# Designing a minibinder against a CULT domain-containing protein

The target is a CULT domain-containing protein from a Gammaproteobacteria bacterium.

Target sequence: MNAEPVASARQGAARTIRARPRQASDHPAPTGKFLPAHNDAFAAQADRYLRCRTCGYAITRDRDRILVCDSHEHRCTNPHGIEYRIGCFREAPGVMETGAETLEYTWFAGYRWRIALCGGCSEHLGWGFRGQSGDRFFGLTLARLTVAY

Starting binder: QSSEFLKEFKKSKAYKELKEAQKEARKLLSDYTKTDPNSKKGKKLKKKLNKTYEKISKILKQFFPPN

Computed backbone of the complex, before any changes:
């Protein structure tokens, strides 16, 4: 993606949406007010589940997609060089969060994270994030989710 | 490249332990959902399940932190 203002919830395409390069410490912190991110093509299907790709367990819904730092999707790299394409969700009822919260290695300044597992089969689906004011969202690895049709 | 990290992880003792814990969690969850959560048996199953989730979390935090 290019420089330009990566627009509001572009995409049904979900290609590459990293709006900004990377001095993560120079990122503005998320504001804690998360706008919805589903597009018009999904409006009639807002209740459609995204499911665990491994076991089919219902994880979250299209209506739960949100923008964090002006984008629903983020391409993020961990310390071992693994690139994730995560989607941000305000709620993910099918996730089991576990472990202590920590700020270490967080992708989102000021947000502690915990491991998020599939509530059905315990596969790793991503991370839950919680800010200082108690606001929260989930960053879920999109390759680990399917759209139920 | 990152695929070498994943290949080496999948050969490791930690990977075996992760897969065993995930299998145990599935079994415990299945048993727990068939049990009255307020019974003595249900409370014991939930305690075991939570311990198993903690083991999974510890491994995943070591190998797959976010940033």
């Amino acid at each position: 993606m290019n420089a330009e203002p990566v627009a509001s919830a572009r995409q049904g395409a979900a290609r590459t949406i990293r709006a900004r390069p990377r001095q993560a410490s120079d990122h503005p912190a998320p504001t804690g007010k998360f706008l919805p991110a589903h597009n018009d093509a999904f409006a009639a299907q807002a209740d459609r589940y995204l499911r665990c790709r491994t076991c089919g367990y219902a994880i979250t819904r299209d209506r739960d997609r949100i923008l964090v730092c002006d984008s629903h999707e983020h391409r993020c790299t961990n310390p071992h060089g693994i690139e994730y394409r995560i989607g941000c969700f305000r709620e993910a009822p099918g996730v089991m969060e576990t472990g202590a919260e920590t700020l270490e290695y967080t992708w989102f300044a000021g947000y502690r994270w915990r491991i998020a597992l599939c509530g059905g089969c315990s596969e790793h689906l991503g991370w839950g994030f919680r800010g200082q004011s108690g606001d929260r969202f989930f960053g879920l690895t999109l390759a680990r989710l399917t759209v139920a049709y | 490249q990152s695929s070498e990290f994943l290949k080496e992880f999948k050969k490791s003792k930690a990977y075996k332990e992760l897969k065993e814990a995930q299998k145990e969690a599935r079994k415990l969850l299945s048993d727990y959902t068939k049990t009255d959560p307020n019974s003595k048996k249900g409370k014991k199953l939930k305690k075991k399940l939570n311990k198993t989730y903690e083991k999974i979390s510890k491994i995943l935090k070591q190998f797959f932190p976010p940033n």

All structures and binding effects here are model predictions, so experiments could tell a different story.

## Variant 1

Q: Is L29F+Y53R predicted to bind less well than the starting binder, our first reference?

A: No, better, and it becomes the reference. L29 in helix 2 only grazes target G119 and G120, whereas F29 packs against both and Y57. In helix 3, R53 gives up tyrosine's contacts with target T98, keeps M96, reaches L117, and hydrogen-bonds to S122 and the G119 backbone. Either mutation could explain the gain.

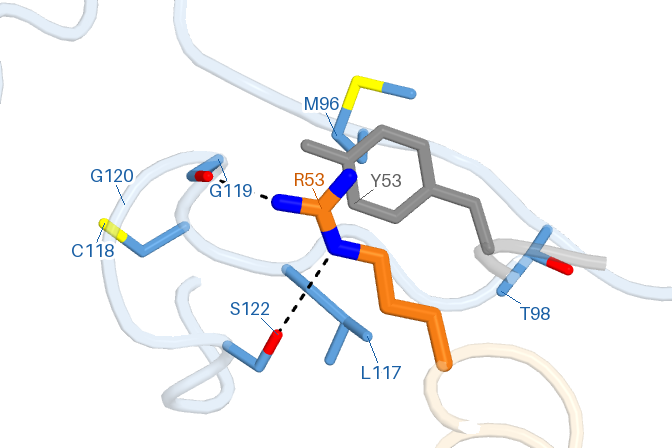
Y53R near target M96, T98, G119 and S122, with the old side chain gray, the new one orange and target residues blue. In every panel, a dashed line is a polar contact in that particular model; the discussion ignores those that don't recur across predictions.

## Variant 2

Q: Does R53Y+F63I leave predicted binding unchanged?

A: No, it falls sharply. Y53 regains target T98 but loses the hydrogen bonds to G119 and S122, while I63 in helix 3 adds a backbone hydrogen bond to target H80. Arginine's long, hydrogen-donating side chain may suit this site better, though F63I could also contribute.

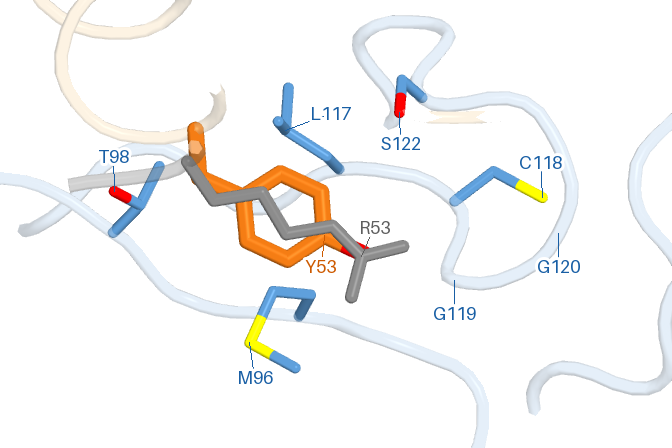
R53Y near target M96, T98, G119 and S122.

## Variant 3

Q: Is K61A expected to bind more tightly than the reference?

A: Yes, and it becomes the reference. Alanine loses lysine's hydrogen bond to the target A100 backbone but packs on I115 as well as W113. Binder R53 also lets go of target S122. A small nonpolar side chain probably lets helix 3 settle against this hydrophobic patch.

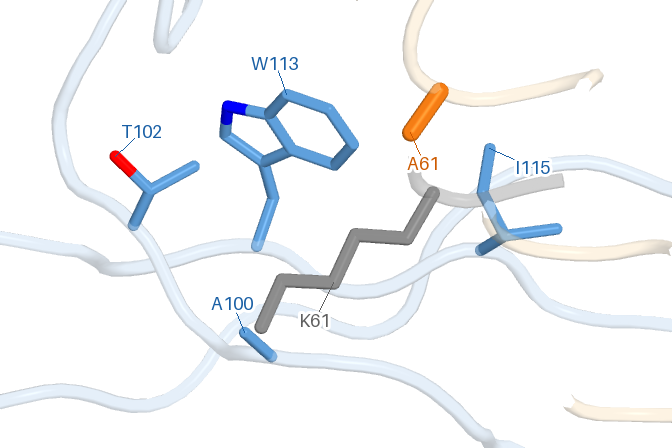
K61A near target A100, W113 and I115.

## Variant 4

Q: Is F5I+K10F predicted to bind less well than the reference?

A: Yes, much less well. In helix 1, I5 hardly reaches target H80, where F5 packs, and F10 replaces a salt bridge to target E4 with packing alone. Either loss could matter.

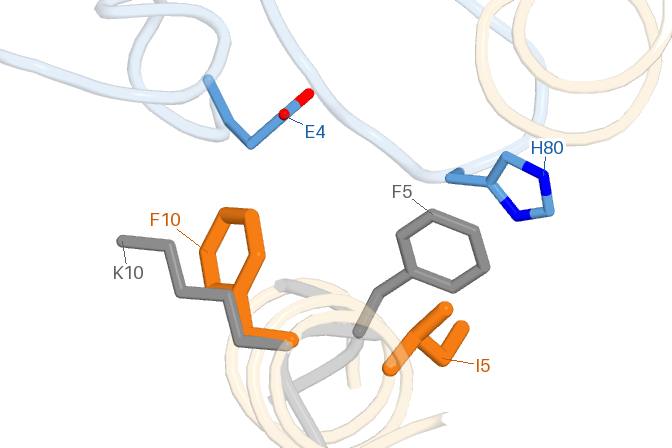
F5I+K10F near target E4 and H80, with the old binder laid onto the new pose.

## Variant 5

Q: Does F5Y+P65R leave predicted binding unchanged?

A: No, it goes down. Y5 adds a hydrogen bond to target H80 and packing on I82, but R65 in the tail loses proline's snug fit against target P79, Y105 and W113. The binder shifts, and its A61 leaves target W113 and I115. The lost proline packing is a plausible cause.

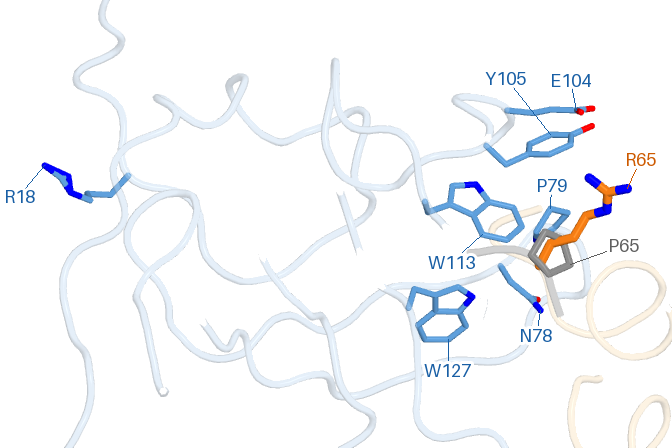
P65R near target P79, Y105 and W113.

## Variant 6

Q: Is F63R+N67W expected to bind more tightly than the reference?

A: No, more weakly. R63 gains a backbone hydrogen bond to target H80. At the tail's end, W67 abandons asparagine's contacts with target Q23, Y105, T106 and W107 for Y84 and H124. The binder moves and A61 loses its packing, perhaps because the tail is no longer pinned.

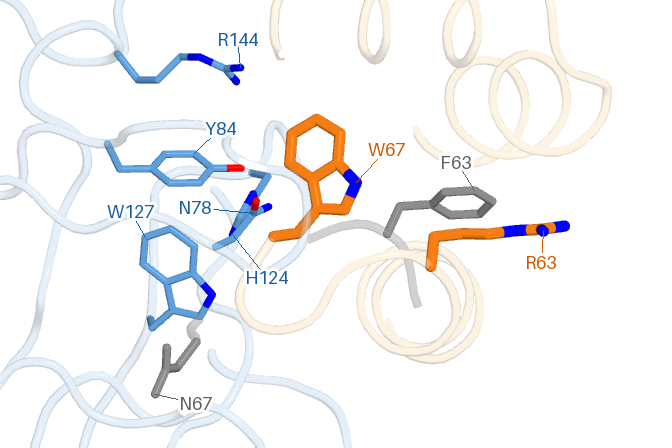
F63R+N67W near target N78, Y84 and H124, with the old binder laid onto the new pose.

## Variant 7

Q: Is F5E+A61F predicted to bind less well than the reference?

A: Yes, less well. E5 still touches target H80, but F61 keeps only W113 and loses I115. Binder L6 and S57 also lose contacts with target I82 and T98, respectively. Bulk at 61 or charge at 5 may be responsible.

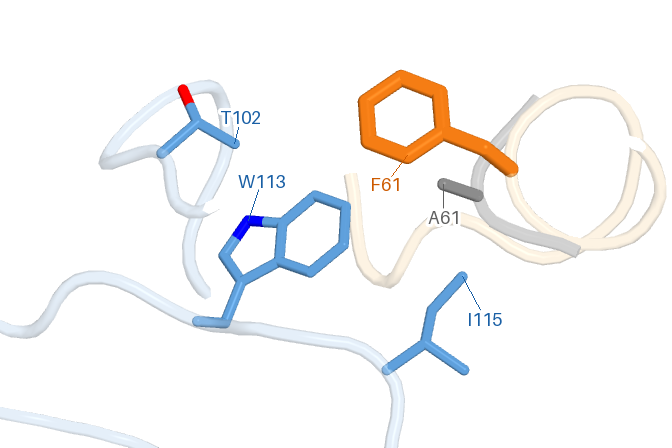
A61F near target W113 and I115.

## Variant 8

Q: Does L6M+F64Y leave predicted binding unchanged?

A: No, it drops. M6 in helix 1 packs on target I82 as leucine does. Y64 in the tail keeps its backbone hydrogen bond to target W127 but moves from P5 to H124, and binder A61 loses its packing. The added hydroxyl may unsettle this region.

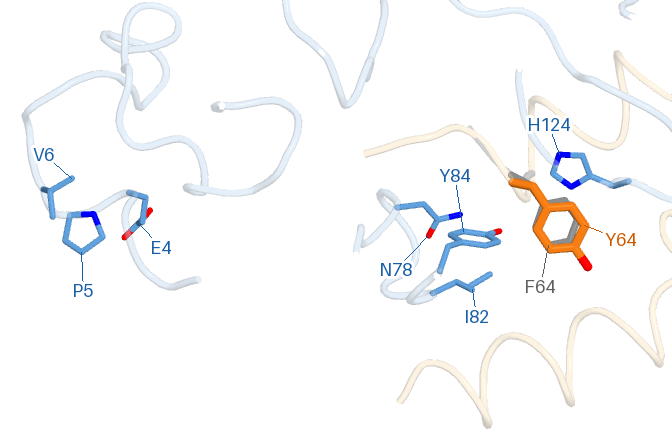
F64Y near target P5, I82 and H124.

## Variant 9

Q: Is L6M+E8S expected to bind more tightly than the reference?

A: No, about the same, so the reference stays. M6 again packs on target I82, and binder position 8 has no lasting target contact either way. Methionine appears tolerated, pointing to F64Y as the problem in variant 8.

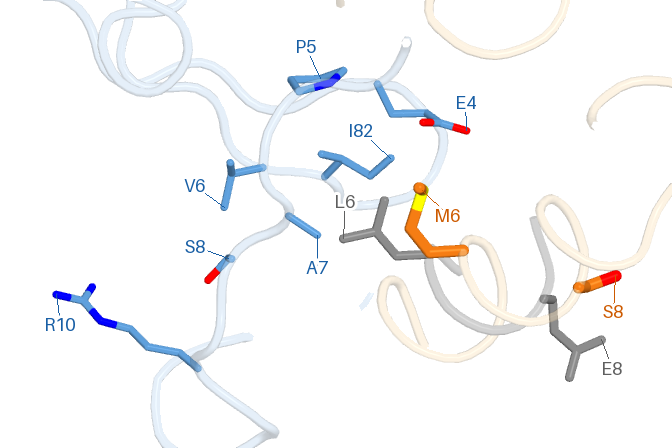
L6M+E8S near target P5, V6 and I82.

## Variant 10

Q: Is F63Y predicted to bind less well than the reference?

A: No, about as well, and it is not kept. Both rings merely brush target H80, so the hydroxyl seems to have little to gain or disturb.

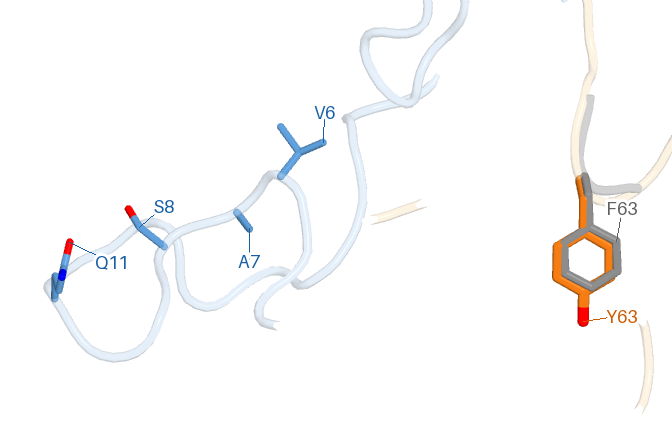
F63Y near target V6, S8 and Q11.

## Variant 11

Q: Does F5L+E8I leave predicted binding unchanged?

A: No, it falls steeply. L5 still packs on target H80, I8 makes no lasting contact, and binder S57 loses its hydrogen bond to target T98. These contacts hardly explain so large a drop.

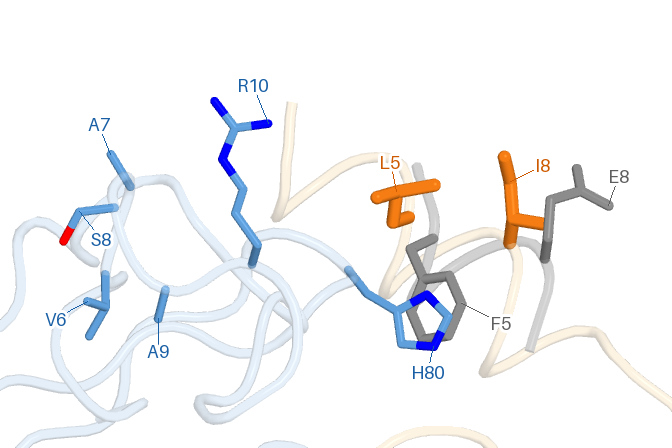
F5L+E8I near target V6, R10 and H80.

## Variant 12

Q: Is E54Y+N67G expected to bind more tightly than the reference?

A: Yes, and it becomes the reference. E54 in helix 3 only skims target T98, while Y54 packs on G99, whose lack of a side chain leaves room for a ring. G67 sheds asparagine's side-chain contacts but keeps the backbone hydrogen bond to target Y105. The two effects cannot be separated.

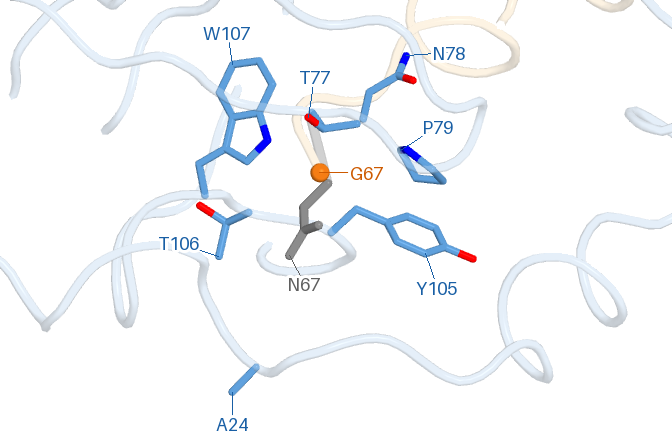
N67G near target Y105, T106 and W107.

## Variant 13

Q: Is P65L predicted to bind less well than the reference?

A: Yes, less well. Leucine retains the packing on target P79, Y105 and W113 and adds a backbone hydrogen bond to N78, but binder A61 loses target I115. Proline's rigidity probably helps hold the tail in shape.

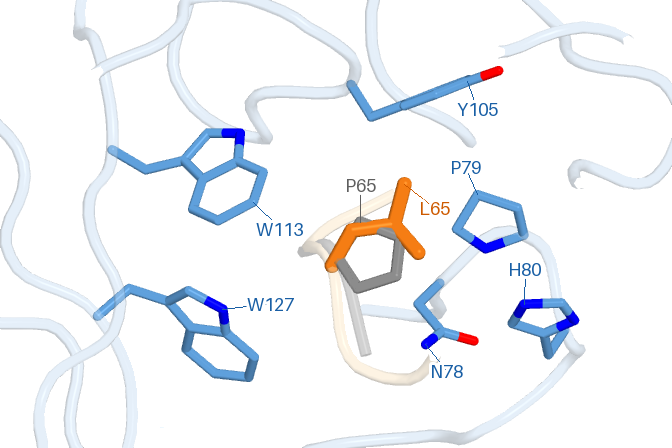
P65L near target N78, P79, Y105 and W113.

## Variant 14

Q: Does F5L+G67D leave predicted binding unchanged?

A: No, it drops heavily. D67 keeps the backbone bond to target Y105 and adds packing on T77, N78 and W107. However, binder positions 5 and 6 both lose target I82. F5L appears in a second large decline, making it the likelier cause.

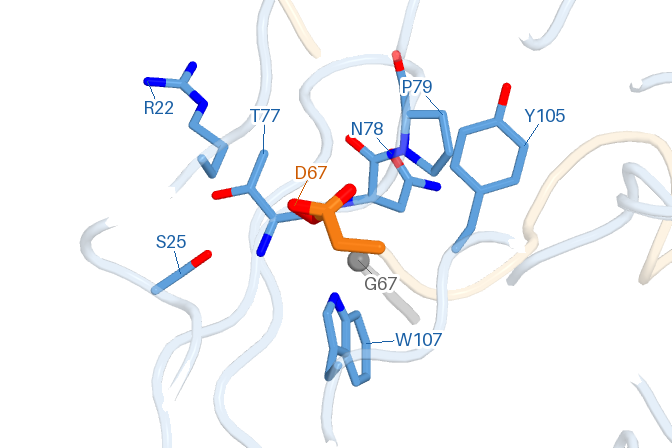
G67D near target T77, N78, Y105 and W107.

## Variant 15

Q: Is K19R expected to bind more tightly than the reference?

A: No, essentially the same, and the reference stays. From helix 2, either residue forms a salt bridge with target E123, so the positive charge seems to be what counts.

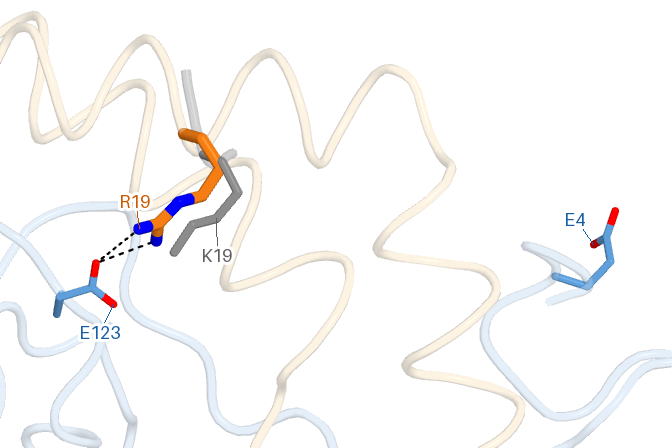
K19R near target E4 and E123.

## Variant 16

Q: Is F29Y predicted to bind less well than the reference?

A: No, about as well, and it is not kept. Tyrosine adds a hydrogen bond to target Y57 and retains G120 but loses G119, apparently an even trade.

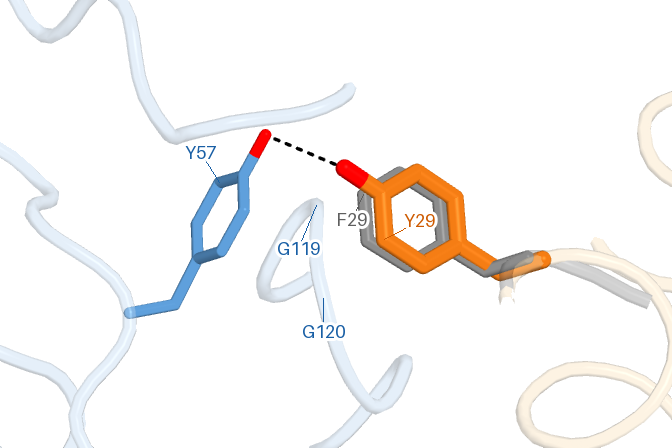
F29Y near target Y57, G119 and G120.

## Variant 17

Q: Does F5A+F9R leave predicted binding unchanged?

A: No, it falls greatly. A5 loses target H80 and I82, and the binder shifts, with L6, A61 and F64 also losing contacts. Binder position 9 has no lasting target contact before or after, though arginine there might disturb the binder's own fold.

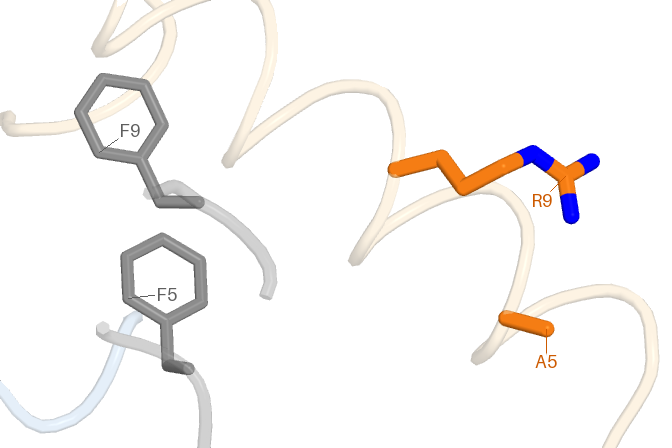
F5A+F9R, with the old binder laid onto the new pose and no target residue close enough to draw.

## Variant 18

Q: Is L18W expected to bind more tightly than the reference?

A: No, about the same, and the reference stays. Neither side chain at this helix 2 position engages the target steadily, so the extra bulk seems to add nothing.

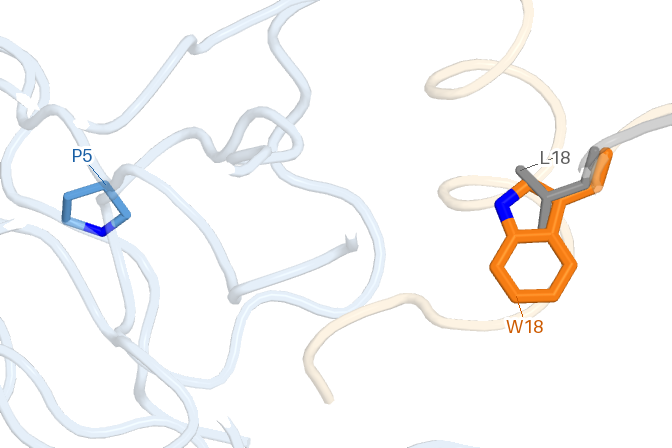
L18W near target P5.

## What the predictions favor

The best design is variant 12, carrying L29F+Y53R+E54Y+K61A+N67G. It is predicted to bind far better than the starting binder, with a confidently modelled interface.

Final binder: QSSEFLKEFKKSKAYKELKEAQKEARKLFSDYTKTDPNSKKGKKLKKKLNKTRYKISKILAQFFPPG

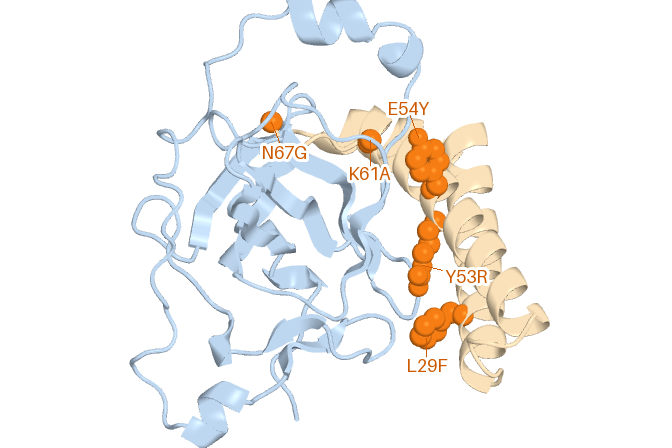
The final complex, with the target pale blue, the binder pale orange and side chains that differ from the start as orange spheres.

In helices 1 and 2, the predictions favor binder F5 against target H80 and I82, leucine or methionine at 6, a positive charge at 19 facing target E123, and an aromatic ring at 29 against target Y57 and G120.

In helix 3, they favor binder R53 reaching target G119 and S122, Y54 over target G99, and a small A61 against target W113 and I115. Of these, only K61A is tested alone. Binder I56 and L60, never varied, add hydrophobic packing on target L117 and I115.

In the tail, they favor binder F64, then P65 and the untested P66 among the target's aromatic Y105, W107, W113 and W127. Glycine suffices at 67 for the backbone bond to target Y105.

The predictions argue against replacing binder P65 or F5, although every F5 change comes with a second mutation. Bulk at binder 61 or 67 and tyrosine at 64 also look unfavorable, with the same caveat.